The target is the DUF695 domain-containing protein from Verrucomicrobiaceae.

Target sequence: MSSKNSMNVCPDYNWESYSYNTDSGPVIVGFHTDSNKIEKSKYPLCARVLITIKAPNQNGGPSQDEAQVLWDMEDRLVELLNAENAPCLLLGRLTHSGTRELVFQVADYTPFRPPVGRWIREHGDYETNVSEHDGWDFFFASVWPSATSWALIFDRRVVDNLVQAGSDPSKPHSLEFVFRGNIGGLEQMYAALTAKGYSLLEASASEFRLVMARSMPLDVGAIFRESLSHREACQRLNIEYDGWGASVVT

Starting binder, a 90-residue minibinder and the first baseline: MVEVEELIENGEVDEELLKELKEKIKKYKEEKREIYRKIREYPLDSEERRKLYRKIDELQAEVLEFYRKVFGVNYFDFDSFFEFLEELKE

In silico complex, binder last:
């Protein structure tokens, strides 16, 4: 039979991770990066499948061995949902406080619930629960990164790409920060960044574009502090921050 | 496996416990609705909103535990539980 069914519960598309801290400890999040492109009206329901971790470590996560069991449990659930053509998408994974959560957006609970029920019965040695919510509110509240978390994810990606390409992260790189928008806002950004010691690489009134450079090692935390400052300034100036890049430095 | 509806129809369920379960489900639905209202008052990525979702989880677990007491079964099928909750709407 065909292996390219249109109802792929966990299609082969990009996942990212991030974490945040709470009073109860860290929350480790995995999420599908294109979730914001999904037509929300097709999957208007949320279902959270919660698994109690048997032997959580001090951070509330599984041991290496139990993590493999949890991955196998997730794979089996996706397999059962796919076999029934359940109209749902696995879009998030939370690990926190001794719990693993699998976060689905669902078109219709009726075909979703039977395969989940079978999965629960197959894994009776685990304590599990299912929590259902209308809409996308839970997903965007607890799974989708905040603007701040996204800023860090983007900076980490650029650093990781440079290191993978051969960059030595301890060496200074000319970080090229890109801005777009109204000319008055760009002129103010230029003045502010020049005062901070940035160099001008490009200014184009016709393309509404400004590129400013600063020499820094590839320290994700330091870069994030700079890029966050740029995002805040752009908001005040009503211009756009388009990210940054650098050439590889071996 | 005896269907929950058959147990009720055959009079095999303690009537006082069934009445209490129906009241717990009604209260759960009212409390969940109240919690959703409170959730909207907090920023989307706030710890307060996340704690409120946990409170819904706790309420749901209490209803499930009591359901097991009413029907005398060691395990409640996910399918049956959510369908049962839906059928107890007024």
């Amino acid at each position: 039979m065909s292996s390219k069914n249109s109802m792929n519960v966990c299609p082969d598309y990009n996942w990212e991770s991030y974490s945040y801290n709470t009073d109860s400890g860290p929350v480790i999040v995995g999420f599908h990066t294109d979730s914001n492109k999904i037509e929300k009206s097709k999957y208007p329901l949320c279902a959270r499948v919660l698994i109690t971790i048997k032997a959580p470590n001090q951070n509330g996560g599984p041991s290496q061995d139990e993590a493999q069991v949890l991955w196998d449990m997730e794979d089996r659930l996706v397999e059962l949902l796919n076999a029934e053509n359940a109209p749902c998408l696995l879009l998030g994974r939370l690990t926190h406080s001794g719990t693993r959560e699998l976060v689905f957006q669902v078109a219709d609970y009726t075909p979703f619930r039977p395969p989940v029920g079978r999965w629960i019965r197959e894994h009776g040695d685990y304590e599990t629960n299912v929590s259902e919510h209308d809409g996308w509110d839970f997903f965007f509240a607890s799974v989708w990164p905040s603007a701040t978390s996204w800023a860090l994810i983007f900076d980490r990606r650029v650093v990781d790409n440079l290191v993978q390409a051969g960059s030595d992260p301890s060496k200074p790189h000319s970080l090229e920060f890109v801005f777009r928008g109204n000319i008055g806002g760009l002129e103010q950004m230029y003045a502010a960044l020049t005062a901070k010691g940035y160099s001008l690489l490009e200014a184009s009134a016709s393309e509404f574009r400004l590129v400013m450079a600063r020499s820094m090692p590839l320290d994700v935390g330091a870069i994030f502090r700079e890029s966050l400052s740029h995002r805040e300034a752009c908001q005040r100036l009503n211009i756009e921050y388009d990210g940054w890049g650098a050439s590889v430095v071996t | 496996m005896v269907e929950v509806e058959e147990l009720i129809e055959n009079g095999e369920v303690d009537e006082e416990l069934l009445k209490e379960l129906k009241e717990k489900i009604k209260k759960y639905k009212e409390e969940k609705r109240e919690i959703y209202r409170k959730i909207r008052e907090y920023p989307l990525d706030s710890e307060e909103r996340r704690k409120l979702y946990r409170k819904i989880d706790e309420l749901q677990a209490e209803v499930l535990e009591f359901y097991r007491k009413v029907f005398g079964v060691n395990y409640f099928d996910f399918d049956s539980f959510f369908e049962f909750l839906e059928e107890l709407k007024e």

Everything below, structures and outcomes alike, is a model's prediction; none of it has been measured in a lab.

## Variant 1: L44→P

L44 sits in the binder's loop between helices 2 and 3, where it packs against F140 and A141 of the target. The mutation swaps one nonpolar side chain for a smaller, stiffer one.

Mutant L44→P; the target binding is predicted to be preserved, so the baseline stays as it was.

P44 only grazes the target's F140 and A141. Elsewhere, the binder's Y36 side chain gains an H-bond to the backbone of target E132, Q60 gains one to target N129, and E86 forms a salt bridge with target R113. Those gains may offset the lost packing.

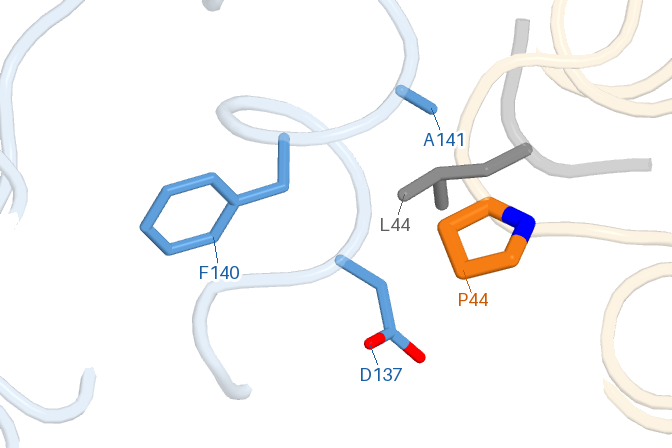
Close-up of L44→P, with the old side chain in gray, the new one in orange and the target's D137, F140 and A141 in blue. Dashes in these pictures mark polar contacts in a single prediction; the text goes by what most predictions agree on, which may be fewer bonds.

## Variant 2: D57→E

D57 is on the binder's helix 3. It forms a salt bridge with the target's R48 and an H-bond with the target's S131. The mutation keeps the negative charge but makes the side chain one carbon longer.

Introduced into the binder, D57→E gives a predicted affinity that is badly compromised, a large drop. The baseline keeps D57.

The model can't place this variant reliably against the target, so there are no new contacts to read. Since the charge is unchanged, the likely culprit is size: the longer side chain may not fit where aspartate serves both R48 and S131.

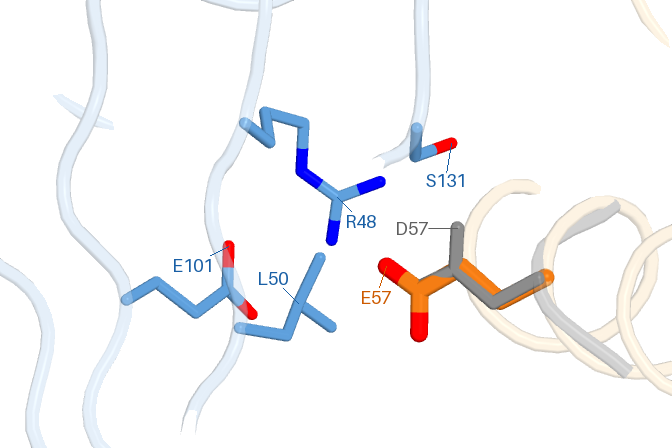
Close-up of D57→E, with the variant laid onto the earlier design's pose and the target's R48, L50, E101 and S131 drawn.

## Variant 3: E47→R

E47, at the start of the binder's helix 3, packs on the target's T22 and D23. Its side chain also H-bonds to the backbone of D23, even though its negative charge sits close to D23's own. The mutation reverses the charge.

Record: substitution E47→R; standing against the baseline, it is predicted to underperform. E47 stays.

On charge alone, arginine near an aspartate looks sensible. But the model gives no dependable pose here, so the contacts can't say why the swap falls short.

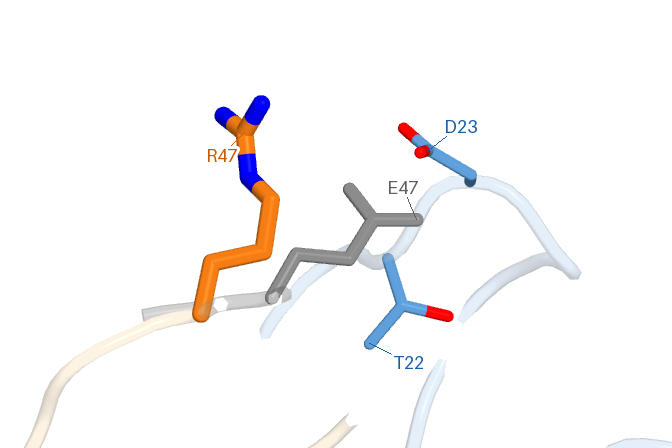
Close-up of E47→R, with the target's T22 and D23 drawn.

## Variant 4: A61→L

A61 is further along the binder's helix 3 and has only a faint contact with the target's N129. The mutation puts a much larger nonpolar side chain there.

Consider A61→L. Relative to the baseline, the affinity of this binder for the target is predicted to be raised. L61 is carried forward.

Oddly, L61 itself shows no steady contact with the target in this model. The new contacts come from its neighbors: the binder's Q60 H-bonds to target N129, and E86 pairs with target R113 while sitting close to the like-charged E132. The Q60 and E86 pairings also turned up with L44→P, without any predicted gain, so they don't fully explain this result.

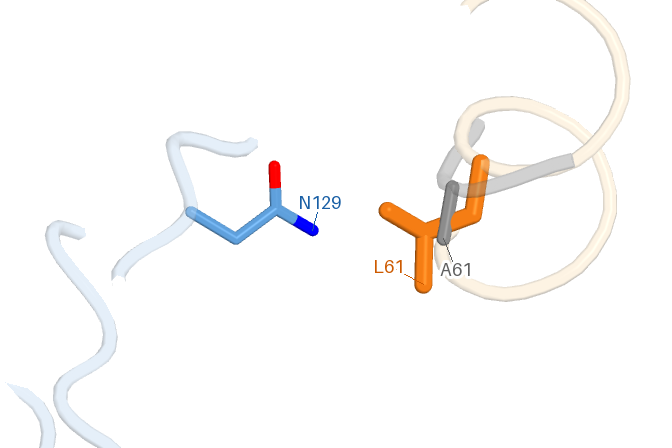
Close-up of A61→L, with the target's N129 drawn.

## Variant 5: D45→H

D45 is in the same binder loop as L44 and packs on the target's S146. The mutation trades a small, negatively charged side chain for a larger polar ring.

The D45→H variant's binding to the target is predicted to outperform the baseline. H45 joins L61 in the new baseline.

H45 still packs on S146, and its side chain now also H-bonds to the backbone of the target's F140, W144 and S146. The likely reason is that the larger polar ring can reach backbone groups that aspartate was not using.

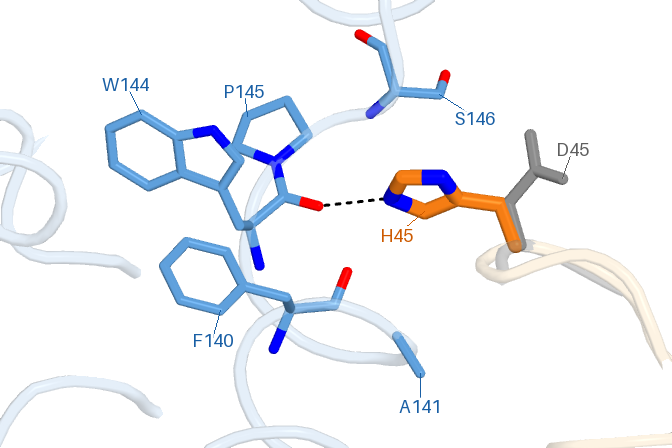
Close-up of D45→H, with the target's F140, A141, W144, P145 and S146 drawn.

## Variant 6: F78→Y

F78 is on the binder's helix 4, packed against the target's R113, V116, G117, I120 and V130. The mutation keeps the aromatic ring and adds a hydroxyl.

For F78→Y, binding to the target is predicted to be higher. Y78 is carried forward, so the baseline now holds L61, H45 and Y78.

Y78 keeps most of the old packing, apart from G117, and adds F112 and E132. It also forms an H-bond with E132. The ring probably still satisfies the nonpolar part of the site, while the hydroxyl gives the nearby glutamate a polar partner.

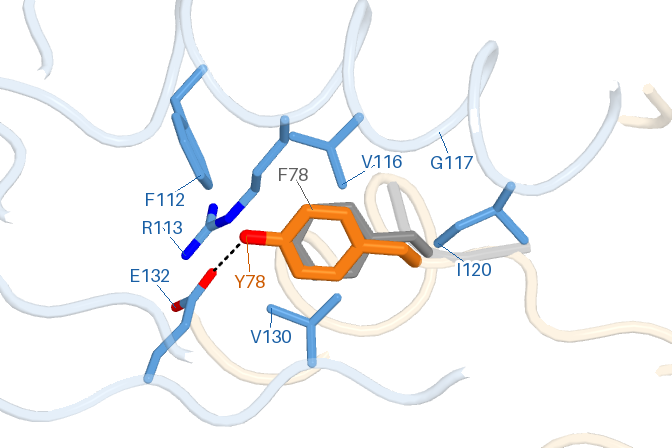
Close-up of F78→Y, with the target's F112, R113, V116, G117, I120, V130 and E132 drawn.

## Variant 7: R54→Q

R54, on the binder's helix 3, has only a light touch on the target's H96 in the current baseline. The mutation removes its positive charge but keeps a polar side chain.

Mutant R54→Q; the target binding is predicted to be preserved, and R54 stays.

Q54 has no steady contact with the target. With so little contact to lose, a neutral result is unsurprising.

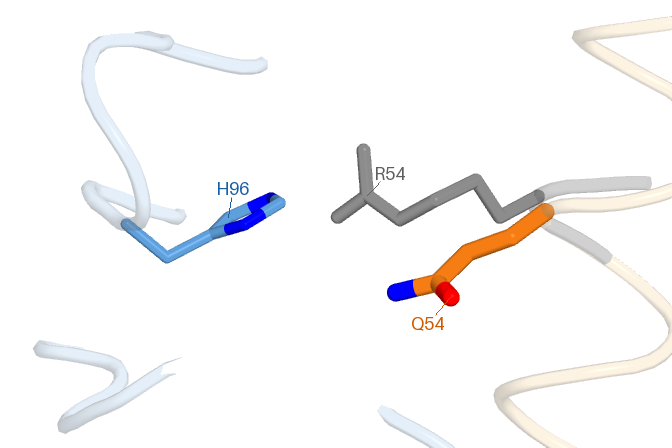
Close-up of R54→Q, with the target's H96 drawn.

## Variant 8: L44→P

This is the same mutation as in variant 1, now on a baseline with H45 next door. L44 still packs on the target's F140 and A141.

Introduced into the binder, L44→P gives an affinity that is predicted to be conserved. The baseline keeps L44.

P44 packs on A141 but not on F140. The neighboring H45 loses its side-chain H-bond to the backbone of F140 and gains a backbone-to-backbone H-bond with A141. One contact roughly replaces another, which may be why the ranking hardly moves.

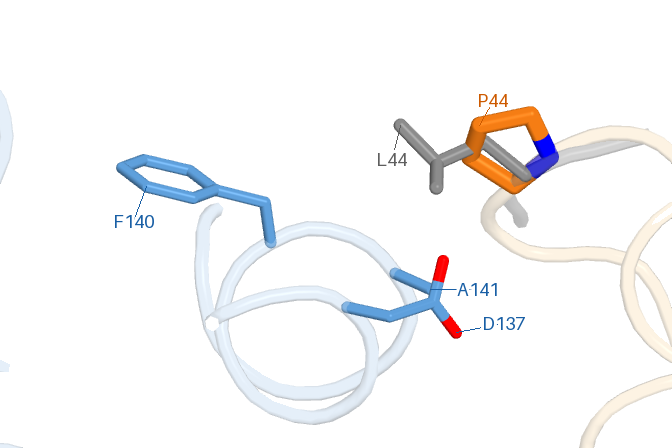
Close-up of L44→P on the later baseline, with the target's D137, F140 and A141 drawn.

## Variant 9: D79→F

D79 follows Y78 on the binder's helix 4 and packs on the target's R113. The mutation replaces a small charged side chain with a large aromatic one.

Record: substitution D79→F; standing against the baseline, it is predicted to match it. D79 stays.

F79 packs on R113 and also reaches P114, while H45 in the binder's loop loses its packing on target A141. The extra nonpolar contact at P114 is probably too small, or too well balanced by that loss, to matter.

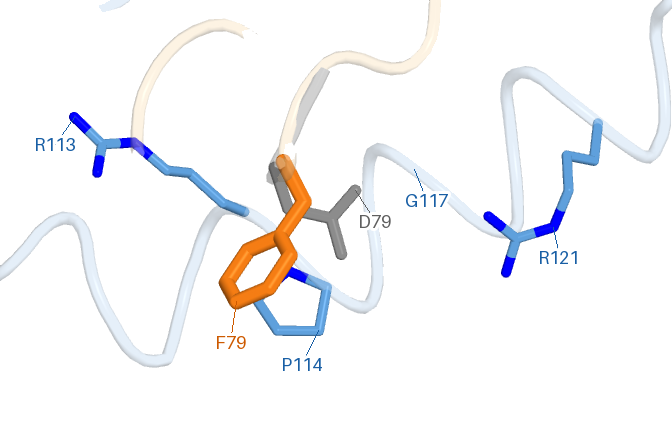
Close-up of D79→F, with the target's R113, P114, G117 and R121 drawn.

## Variant 10: E47→N

Back to E47 on the binder's helix 3, with its packing on the target's T22 and D23 and its side-chain H-bond to the backbone of D23. This mutation makes the residue shorter and neutral.

Consider E47→N. Relative to the baseline, the affinity of this binder for the target is predicted to be neither raised nor lowered. E47 stays.

N47 keeps only the packing on T22, while the binder's R50 gains a side-chain H-bond to the backbone of target A141. Losing the like charge near D23 may help pay for the lost contacts. That can't be the whole story at this position, because E47→R also removed the like charge and was predicted to be worse.

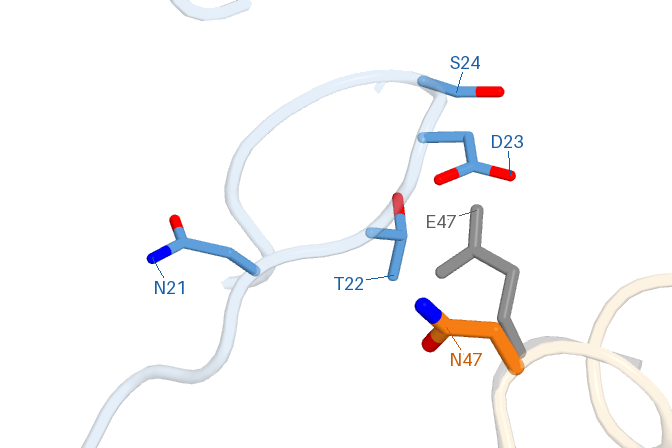
Close-up of E47→N, with the target's N21, T22, D23 and S24 drawn.

## Variant 11: L61→V

In the current baseline, L61 on the binder's helix 3 does pack on the target's N129. The mutation trims it to a smaller nonpolar side chain.

The L61→V variant's binding to the target is predicted to parallel the baseline, which keeps L61.

V61 makes only slight contact with N129, as expected from its smaller size. H45 gains a side-chain H-bond to the backbone of target S146, which may compensate.

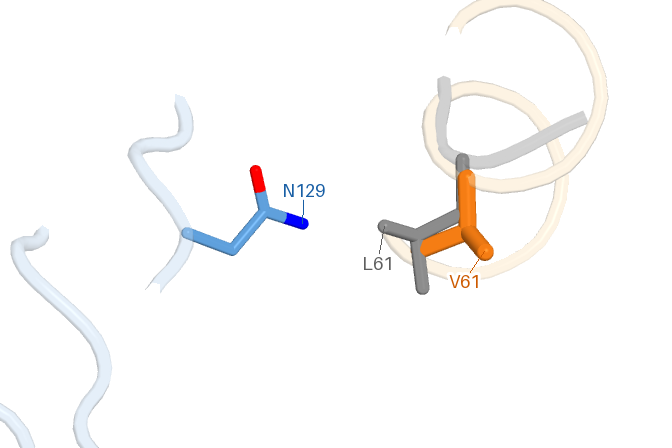
Close-up of L61→V, with the target's N129 drawn.

## Variant 12: L44→F

L44 again, packing on the target's F140 and A141, this time replaced by a larger aromatic residue.

For L44→F, binding to the target is predicted to hold steady, and L44 stays.

F44 packs on the same two residues. H45 gains a backbone-to-backbone H-bond with target A141 and a side-chain H-bond to the backbone of S146, while the binder's E47 loses its packing on target D23. This spot seems to accept nonpolar side chains of quite different sizes.

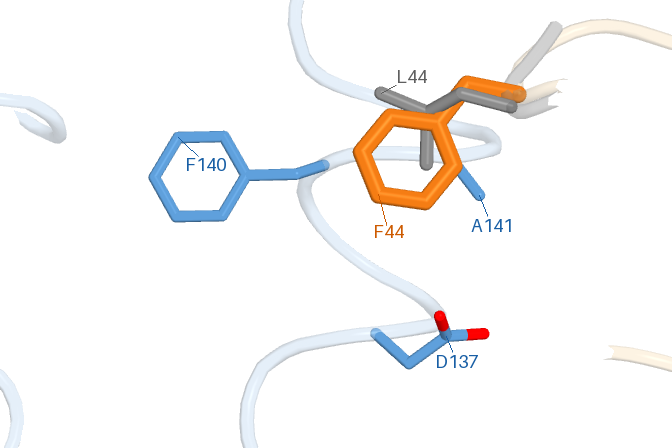
Close-up of L44→F, with the target's D137, F140 and A141 drawn.

## Variant 13: Q60→A

Q60 is on the binder's helix 3, beside L61. Its side chain H-bonds to the target's N129 and to the backbone of V130. The mutation leaves just a methyl group.

Mutant Q60→A; the target binding is predicted to be diminished. Q60 stays.

A60 has no steady contact with the target. H45 picks up a backbone-to-backbone H-bond with target A141, but that doesn't rescue the ranking. The likely reason is simple: alanine's side chain can't H-bond, so both of Q60's polar contacts disappear.

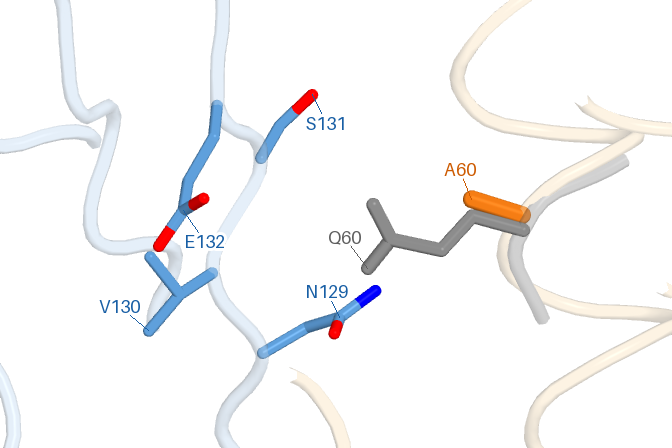
Close-up of Q60→A, with the target's N129, V130, S131 and E132 drawn.

## Variant 14: R49→Q

R49, on the binder's helix 3, forms a salt bridge with the target's D137. The mutation removes the positive charge.

Introduced into the binder, R49→Q gives an affinity that is predicted to be conserved. R49 stays.

Q49 merely brushes target A141. The binder's L44 loses its packing on F140, H45 its packing on A141, and Y53 its H-bond to D137, while R50 gains packing on T22. On paper that is a net loss, and the contacts don't explain why the ranking holds.

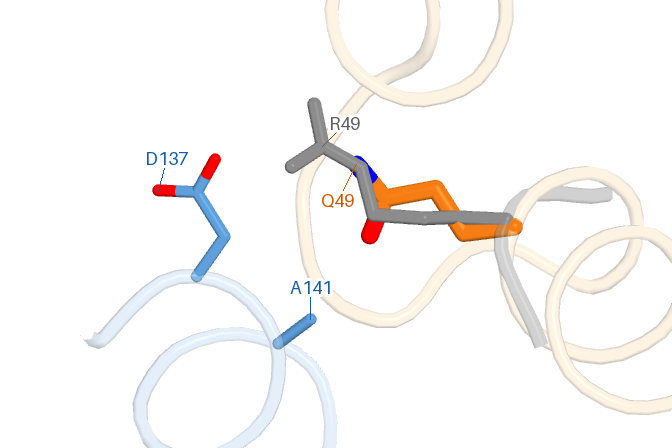
Close-up of R49→Q, with the target's D137 and A141 drawn.

## Variant 15: F82→Q

F82, one turn along the binder's helix 4 from Y78, packs on the target's R113 and E132. The mutation swaps an aromatic ring for a polar side chain.

Record: substitution F82→Q; standing against the baseline, it is predicted to match it. F82 stays.

Q82 packs on the same two residues, though Y78 loses its packing on target F112. Both neighbors are charged, so a polar side chain is plausibly as much at home here as a ring.

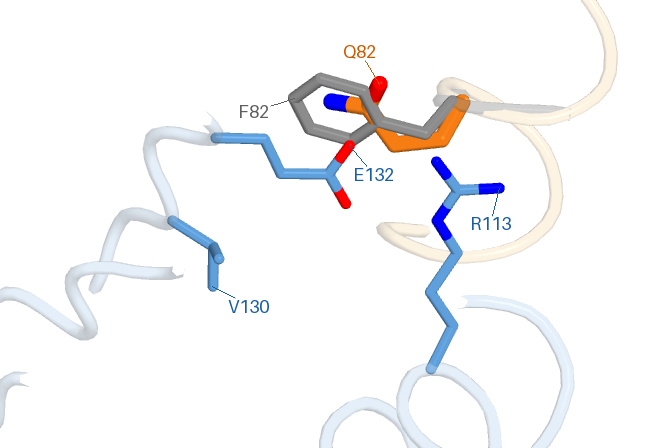
Close-up of F82→Q, with the target's R113, V130 and E132 drawn.

## Variant 16: F76→D

F76 is in the loop just before the binder's helix 4, packing on the target's I120, N129 and V130. The mutation puts a small, negatively charged side chain in its place.

Consider F76→D. Relative to the baseline, the affinity of this binder for the target is predicted to be lowered. F76 stays.

D76 packs only on I120, and its backbone H-bonds to the target's R121. Y78 also loses its packing on F112 and E132. Aspartate is probably too small and too polar to replace a ring beside I120 and V130.

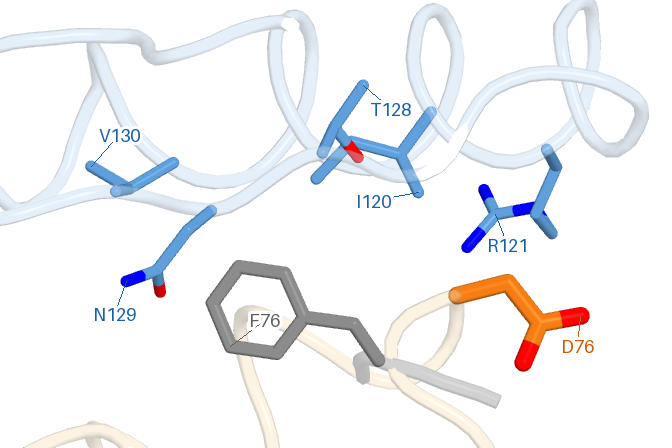
Close-up of F76→D, with the target's I120, R121, T128, N129 and V130 drawn.

## The final design

The best design overall is the last baseline, the starting binder with A61→L + D45→H + F78→Y. It is predicted to be far better than the start, and the model is confident of its interface.

Final binder: MVEVEELIENGEVDEELLKELKEKIKKYKEEKREIYRKIREYPLHSEERRKLYRKIDELQLEVLEFYRKVFGVNYFDYDSFFEFLEELKE

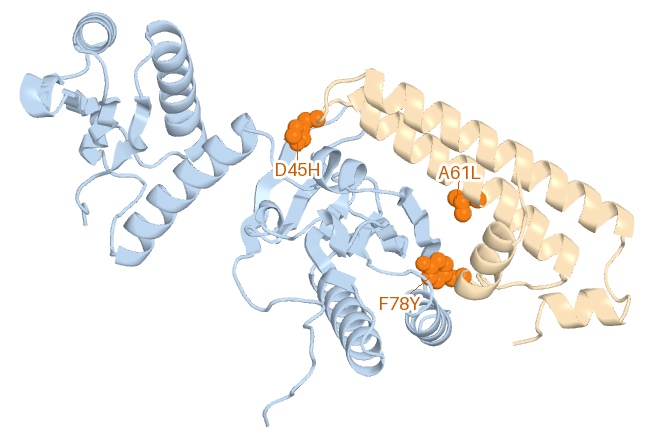
The whole final complex, with the target in pale blue, the binder in pale orange and the side chains that differ from the start shown as orange spheres.

## What this target wants from a binder

The predictions favor an aromatic residue at 78 that can also H-bond: the ring packs among the target's R113, V116, I120 and V130, and tyrosine's hydroxyl pairs with E132. Position 76 favors a large nonpolar side chain against I120 and V130; avoid aspartate there.

On helix 3, keep D57 for the target's R48 and S131. Even glutamate, with the same charge, is predicted to be much worse. Keep a side chain at 60 that can H-bond to N129 and the backbone of V130, since alanine gives that up. At 61, leucine is favored over alanine, and valine ranks about level with leucine, so a bulkier nonpolar side chain looks useful even though its direct contacts are modest.

In the loop, histidine at 45 is favored over aspartate, apparently because it can H-bond to the target's exposed backbone around F140 to S146. Next door, 44 is tolerant: leucine, proline and phenylalanine all rank about the same.

Position 47 accepts glutamate or asparagine, but arginine is predicted to be worse despite the nearby D23, so don't design there by charge alone. Positions 49, 54, 79 and 82 each took their one tested change with little predicted effect, which makes them reasonable places to adjust other properties. The binder's K32, Y36, K51, Y53 and E86 also make contacts in the final model, but none was mutated, so their importance remains untested.